# Mutating a minibinder against an archaeal ACT domain protein

The target was an ACT domain-containing protein from an unclassified Candidatus Bathyarchaeota archaeon, possibly a single domain of it. The site combined an exposed β-strand edge, a neighbouring helix and the largely hydrophobic surface between them.

Target sequence: MSEKARQPPTITEVVSVGDKYEIRLPESVCKAFEMTPGTRLLLTADPAVGEIVMNVAARPESLLAEARMVIDNHPGAMAKITGKIAEENVNIVMFLLPASAKETISGTMLLDLSKSKKTLRDIEKTISGLDVVKNITTKLL

Starting minibinder, 65 residues: MPDFSEVIKELLSGAKEKGISILILQAGDNLHVYALEKDGDYIKSLYEDSELRDRIHFHPVERVR

Folding the sequences together gives this model.
């Protein structure tokens, strides 16, 4: 439904791509979203639809990792995975879960490790140890 | 920062159970949830009773990226 019924007026700005594919975010946008130098943005681009979307993903000091998982597609699997992640004091910043009728599904997520006392490698091992996780790969961002 | 861990668990588990494509994104103190419009009522039902519901925003999309 329309955003205009619930929220402050939208911000509309034209932004140009520079010589090295750089863009400068307008000050009005940065203030509205409380961006500071180092703020992480998640850029999602879909050429099939012709859309580019940016979301504020993390504070400058956050430890972000990308995780890709192949997960058994049965009841309770997702609860086990998300529960274990929470037990490790890891925050799920983003999780893309496609619909699937297949025996396994592939999930992509961004994890914030800033509050965890464990390394990415340790967290990867812990999650990989779950019987519902067939495969996991991680990359520190 | 709000702790969205339980809401995220409910959303991902519920979406998986119903075969719904979903994208969740935490941005600042807010949780953004993207799914098809036809799935919106069910998705909203997963967090409507949460004390964090005012920080959770549903965005209908034509395609879950």
């Amino acid at each position: 439904m329309s955003e205009k019924a619930r929220q402050p007026p939208t911000i509309t700005e034209v932004v140009s791509v520079g010589d090295k594919y750089e863009i400068r975010l307008p000050e009005s946008v940065c203030k509205a979203f409380e961006m500071t130098p180092g703020t992480r943005l998640l850029l999602t681009a879909d050429p099939a639809v012709g859309e580019i979307v940016m979301n504020v993903a993390a504070r400058p000091e956050s430890l972000l990792a990308e995780a890709r998982m192949v997960i058994d597609n049965h009841p309770g699997a997702m609860a086990k995975i998300t529960g274990k992640i929470a037990e490790e004091n890891v925050n799920i910043v983003m999780f893309l879960l496609p619909a699937s009728a297949k025996e396994t599904i592939s999930g992509t997520m961004l994890l914030d490790l800033s509050k965890s006392k464990k390394t990415l490698r340790d967290i990867e091992k812990t999650i990989s140890g779950l019987d519902v996780v067939k495969n996991i790969t991680t990359k520190l961002l | 920062m709000p702790d969205f861990s339980e809401v995220i668990k409910e959303l991902l588990s519920g979406a998986k159970e119903k075969g719904i494509s979903i994208l969740i994104l935490q941005a600042g103190d807010n949780l953004h949830v993207y799914a098809l419009e036809k799935d919106g009522d069910y998705i909203k039902s997963l967090y409507e009773d949460s004390e964090l519901r005012d920080r959770i925003h549903f965005h209908p999309v034509e395609r879950v990226r």

The binder's first strand paired with that edge, its I22, I24 and Q26 making backbone hydrogen bonds to target L97, F95 and V93. Its first helix lay alongside, presenting I8, K9, L12, S13 and K16. In each round, a script mutated the running best, initially this starting design. All structures and binding effects were computed, not measured, and may be mistaken.

## Round 1: L12I

Binder L12, which rested against target M78, F95 and L97, was changed to isoleucine. Predicted affinity fell sharply, and the variant could not be placed reliably on the target. Isoleucine is just as hydrophobic but branches nearer the backbone, so shape or helix preference probably mattered.

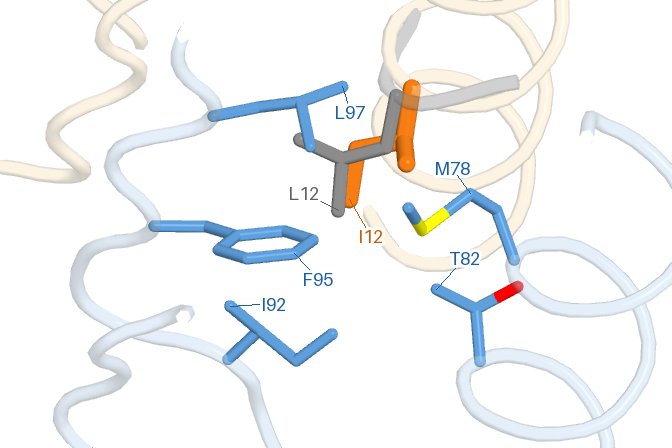
L12I near target M78, F95 and L97, with the old side chain in gray, the new one in orange and target residues in blue. In every panel, a dashed line is a polar contact in that particular model; the text counts only contacts that most of the models share.

## Round 2: S21W

S21W replaced a binder loop serine that touched target P98 and hydrogen-bonded to the backbone of A99. The result was a large predicted loss, with no convincing binding geometry. A small hydroxyl can approach a backbone closely, and the bulky indole probably could not take its place.

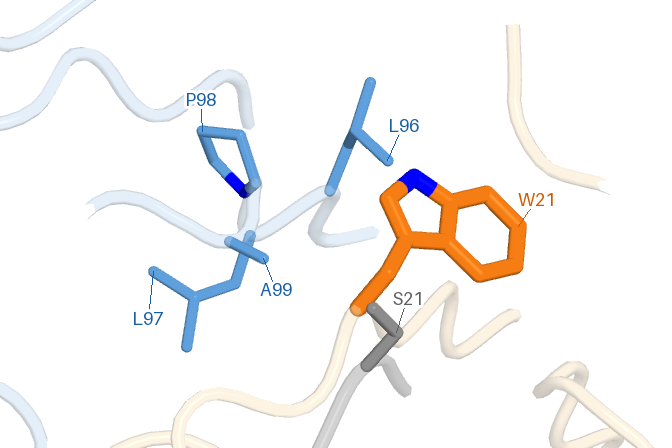
S21W beside target L97, P98 and A99.

## Round 3: L12Y and A27K

L12Y altered the leucine facing target M78, F95 and L97, while A27K altered a loop alanine touching target V56. This variant was expected to be a much weaker binder, and its position was uncertain. Either larger side chain might have crowded the interface, but their effects could not be separated.

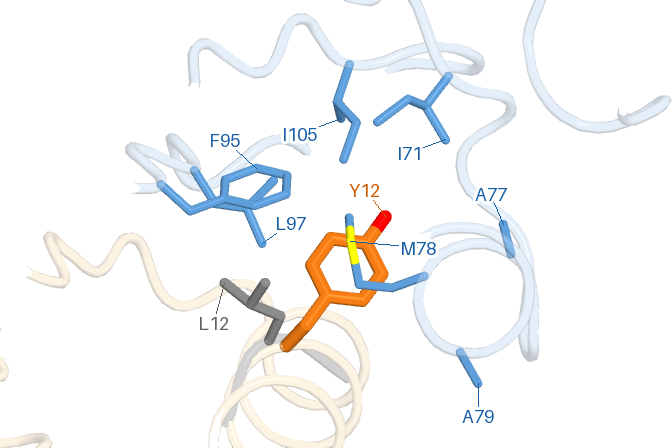
L12Y laid onto the earlier design's pose, among target residues including M78, F95 and L97.

## Round 4: V64S

Near the binder's C-terminus, V64 only grazed target L96 before it became serine. Predicted affinity fell. The serine made no lasting target contact, while binder K16 traded its hydrogen bond from the backbone of target H74 to that of P98 and reached P75 and L97. These changes did not clearly explain the loss.

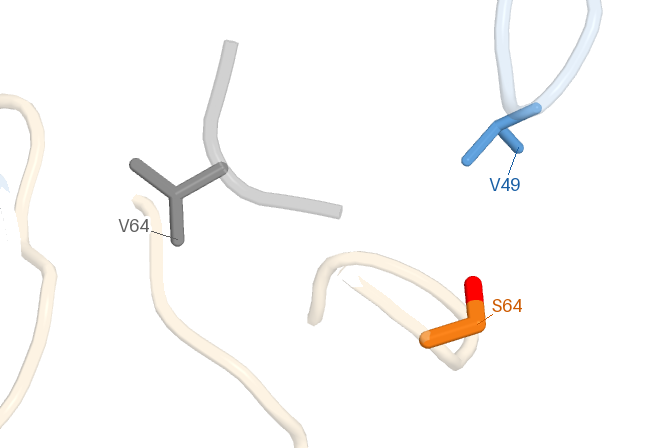
V64S near target V49, with the old binder laid onto the new pose.

## Round 5: L23Y and R63E

L23Y changed a strand residue lying against target M94 and L96, and R63E reversed the charge of a tail residue touching target V49. Together they gave a large predicted loss and no dependable complex. The tyrosine may have fitted poorly, or the glutamate may have been unwelcome.

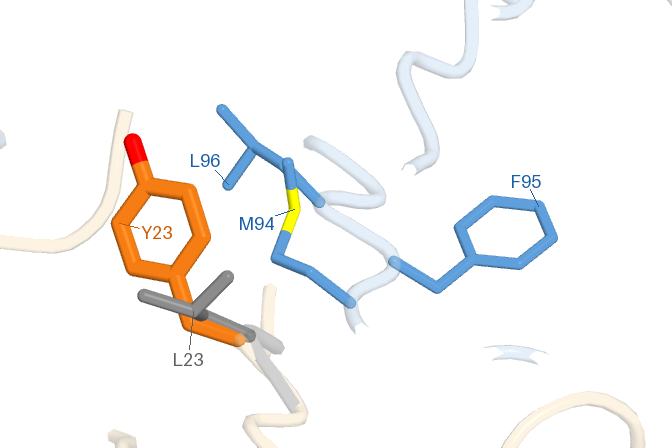
L23Y laid onto the earlier design's pose, beside target M94, F95 and L96.

## Round 6: A27I

Binder A27, next to target V56, was now mutated alone, to isoleucine. Predicted affinity dropped steeply, and no clear binding mode emerged. Limited room at the end of the strand would fit both this result and the earlier variant carrying lysine here.

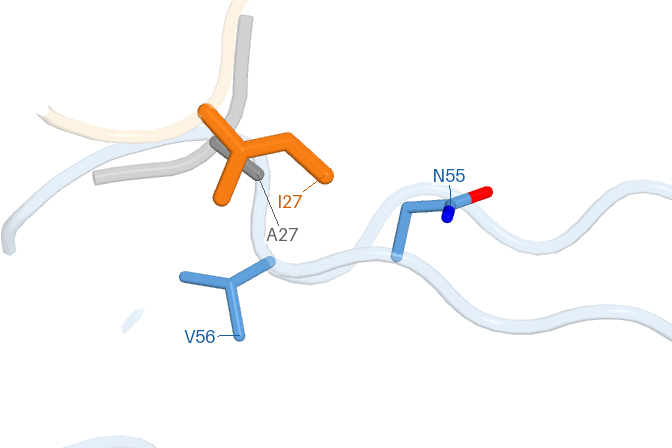
A27I next to target N55 and V56.

## Round 7: L12W and L25Y

Tryptophan replaced binder L12, over target M78, F95 and L97, and tyrosine replaced binder L25, which touched target N55, V93 and M94. A much weaker binder was expected, so the starting design remained the running best. With no trustworthy placement, crowding was plausible but could not be assigned to either ring.

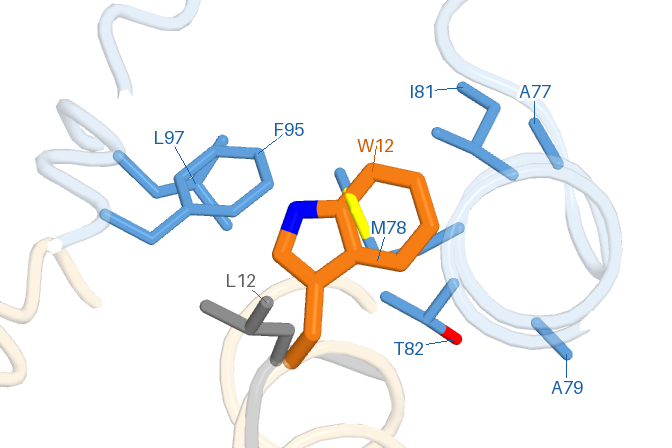
L12W laid onto the earlier design's pose, near target M78, T82, F95 and L97.

## Round 8: G19N

G19N added a side chain in the loop between the binder's first helix and strand, where glycine had scarcely reached target A99. This brought a large predicted gain, and the variant became the running best.

The asparagine lay against target A99 and hydrogen-bonded to the backbone of S100, plausibly fastening the two loops together. An amide suits exposed backbone because it can both donate and accept hydrogen bonds. Binder K16 also rearranged, but it had done the same in round 4 alongside a predicted loss, making the asparagine's contacts the likelier explanation.

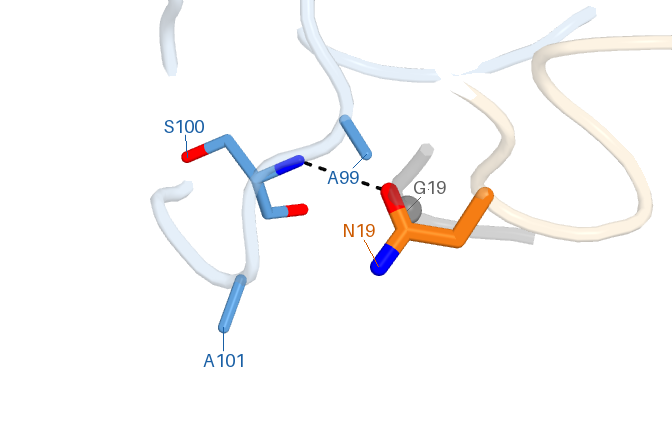
G19N beside target A99, S100 and A101.

## Round 9: K16I

On the design carrying G19N, K16I replaced a helix lysine that hydrogen-bonded to target N73 and the backbone of P98, while lying along N73, H74, P75, M78 and L97. Predicted affinity rose, and the mutation was kept.

Isoleucine gave up the hydrogen bonds, retained target H74, P75, M78 and L97, and added I105. This mostly nonpolar recess probably preferred a hydrocarbon to a charge that had to shed water. Binder S13 also gained contact with target P75, although some packing elsewhere was lost, including that of binder N19 against target A99.

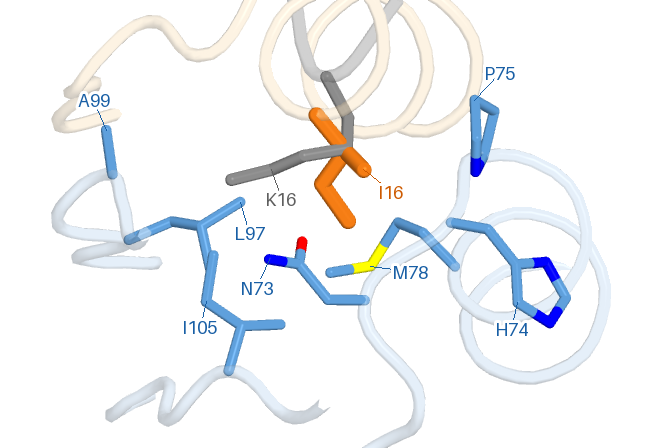
K16I among target N73, H74, P75, M78, L97 and I105.

## Round 10: L12W and E17K

L12W returned at the position facing target M78, F95 and L97, this time with E17K at a glutamate touching target P75. Predicted affinity fell far below that of the running best.

The tryptophan kept the leucine's partners and also reached target I71, T82 and M109. However, binder K17 hardly met target P75, binder S13 lost its hold on that proline, and binder K9 lost target A79. The ring may have wedged the helix away, consistent with the predicted losses for every L12 variant, though E17K could have contributed.

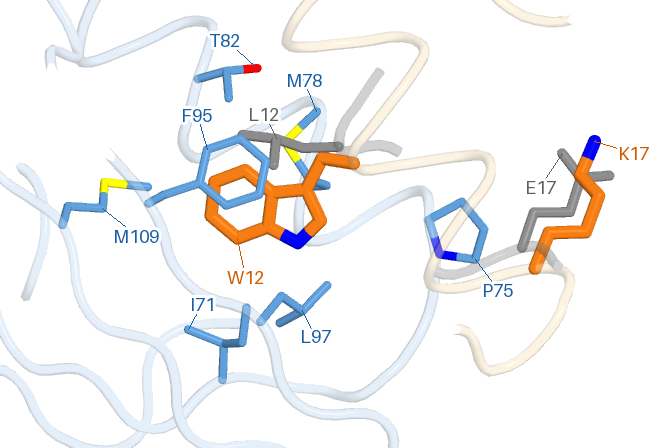
L12W and E17K with target I71, P75, M78, F95, L97 and M109.

## Round 11: S21V

Valine was tried in place of binder S21, which touched target P98 and hydrogen-bonded to the A99 backbone. The predicted loss was large. Valine contacted both residues but had no hydroxyl to offer. Taken with S21W, this suggested that the position needed a small hydrogen-bonding side chain more than added nonpolar surface.

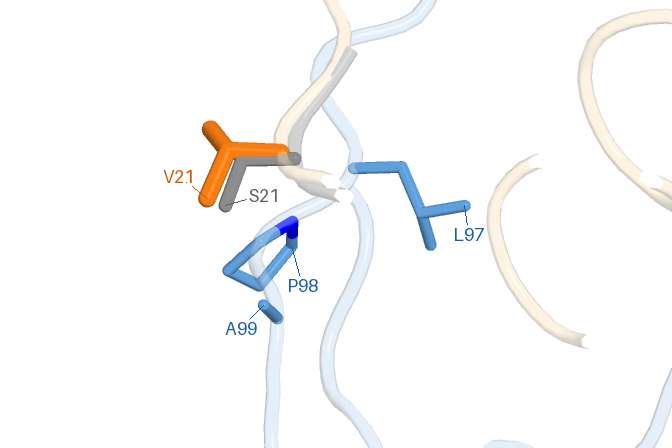
S21V against target L97, P98 and A99.

## Round 12: L25Y

L25Y was made alone, at a leucine then touching target N55 and M94. Predicted affinity was essentially unchanged, and the mutation was not carried forward. Tyrosine kept those neighbours, reached target V56 and hydrogen-bonded to its backbone, with no evident benefit. Its tolerance here pointed toward L12W as the trouble in round 7, although the background had since changed.

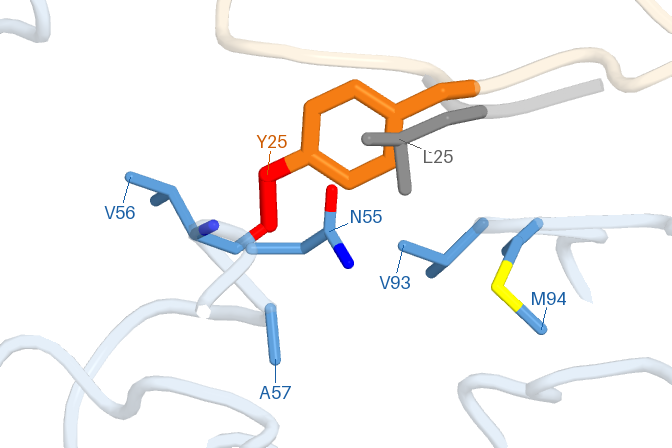
L25Y near target N55, V56 and M94.

## Round 13: L25K and Q26N

L25K changed the same leucine beside target N55 and M94. Q26N shortened its neighbour, which hydrogen-bonded to target N91 and the I92 backbone and paired with V93. The double mutant was expected to be a stronger binder and became the running best.

The lysine left target M94, lay against L42 and N55, and hydrogen-bonded to T44 and N55. The asparagine kept the target N91 bond and V93 pairing but lost the bond to I92. Lysine's long stem and polar tip seemed well matched to this mixed surface, but neither mutation was tested alone, so the credit belonged to the pair.

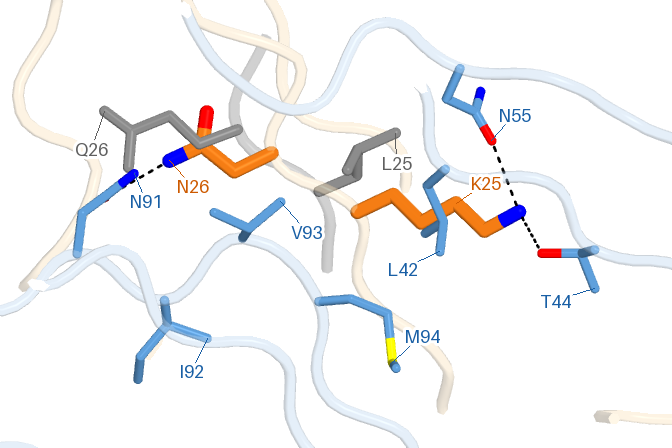
L25K and Q26N with target L42, T44, N55, N91 and V93.

## Round 14: I16G

I16G removed the binder side chain nestled among target H74, P75, M78, L97 and I105. Predicted affinity fell. Glycine made only a glancing contact with target L97, and binder K9 and S13 lost their contacts with target A79 and P75, respectively. New contacts elsewhere apparently did not make up for an emptied recess and, perhaps, a more flexible helix.

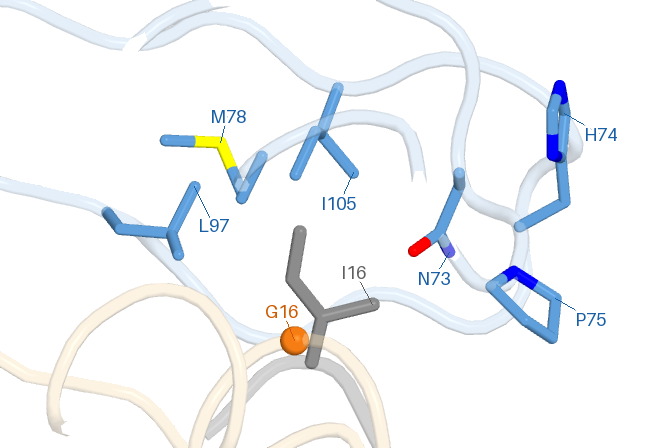
I16G amid target H74, P75, M78, L97 and I105.

## Round 15: N19M and L23F

N19M replaced the asparagine bonded to the target S100 backbone, and L23F replaced the leucine against target M94 and L96. A large predicted loss followed, with no well-defined complex. Methionine could not reproduce the amide's hydrogen bond, and an aromatic at binder position 23 had again accompanied a loss. Either change could have been responsible.

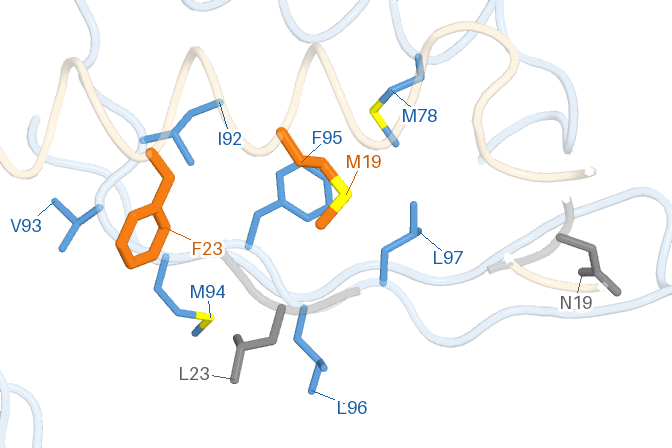
N19M and L23F laid onto the earlier design's pose, with target M94, F95, L96 and L97.

## Round 16: I16T

Binder I16, in contact with target H74, P75, M78, L97 and I105, next became threonine. The variant was expected to bind more weakly. Threonine held on to target H74 and P75 but no longer reached M78, L97 or I105. Since it shares isoleucine's branching, the missing property was probably hydrophobic reach, as with glycine.

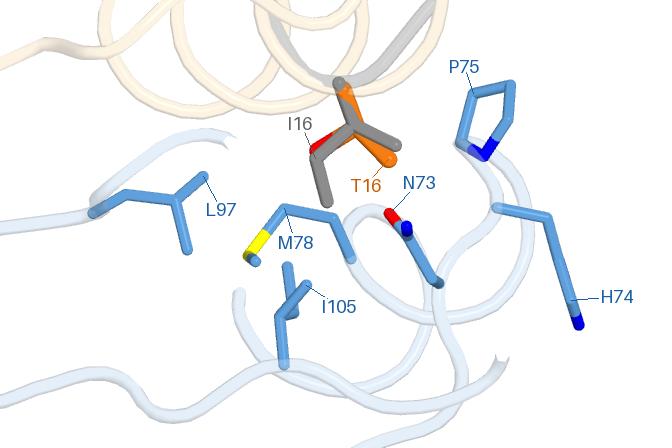
I16T with target H74, P75, M78, L97 and I105.

## Round 17: I24E and V64W

I24E put a charge on the strand residue paired with target F95, and V64W enlarged the tail residue that skimmed target L96. Predicted affinity fell heavily, and the binder adopted a different pose. The glutamate had no persistent target contact, while the tryptophan met target T82, I92 and F95 and hydrogen-bonded to the I92 backbone. The charge may have disrupted the strand pairing, the ring may have favored a competing arrangement, or both.

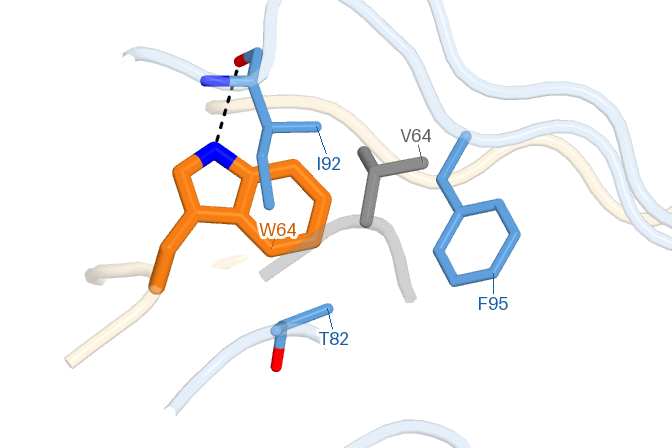
V64W near target T82, I92 and F95, with the old binder laid onto the new pose.

## Round 18: I22E

Binder I22, which both paired with and leaned against target L97, was mutated to glutamate. The outcome was a large predicted loss, and the binder found no reliable seat. Glutamate could in principle make the same backbone bonds, so the likely cost was placing a carboxylate against a hydrophobic surface.

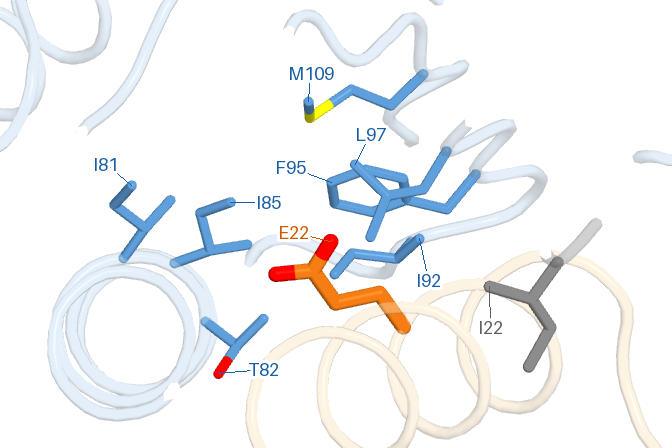
I22E laid onto the earlier design's pose, with target I92, F95, L97 and M109.

## The final design

The best design was the one from round 13, carrying K16I, G19N, L25K and Q26N. It was expected to be a much stronger binder than the starting design, and its interface was confidently predicted.

Final sequence: MPDFSEVIKELLSGAIEKNISILIKNAGDNLHVYALEKDGDYIKSLYEDSELRDRIHFHPVERVR

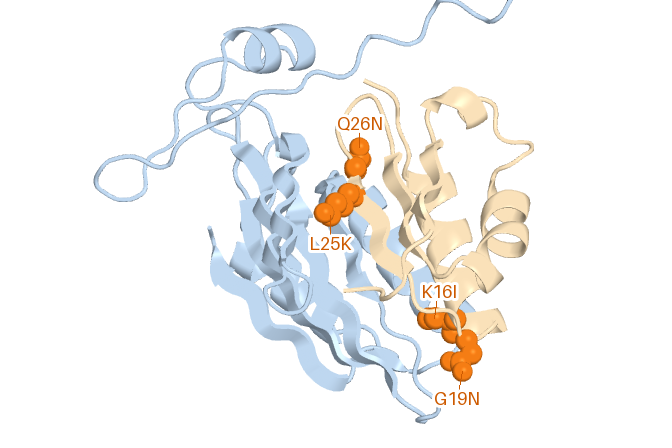
The whole final complex, with the target in pale blue, the binder in pale orange and side chains that differ from the start as orange spheres.

## What this target wanted from a binder

The predictions favored a strand paired with target L97, F95 and V93 through binder positions 22, 24 and 26, beside a helix supplying medium-sized aliphatic side chains. Leucine suited binder position 12, against target M78, F95 and L97. At position 16, isoleucine reached target I105 and did better than lysine, threonine or glycine.

Around that core, they favored polar side chains with specific partners: binder N19 and S21 for the backbone of target S100 and A99, and the binder K25 and N26 pair for target T44, N55 and N91.

They argued against replacing binder L12, putting hydrophobic residues at 21, enlarging A27, placing an acid at 22 or changing V64 to serine. Aromatics at 23 and an acid at 24 were also suspect, though tested only alongside other mutations. Extra contacts alone did not reliably raise predicted affinity; side chains fared best when their size and polarity matched the surface they faced.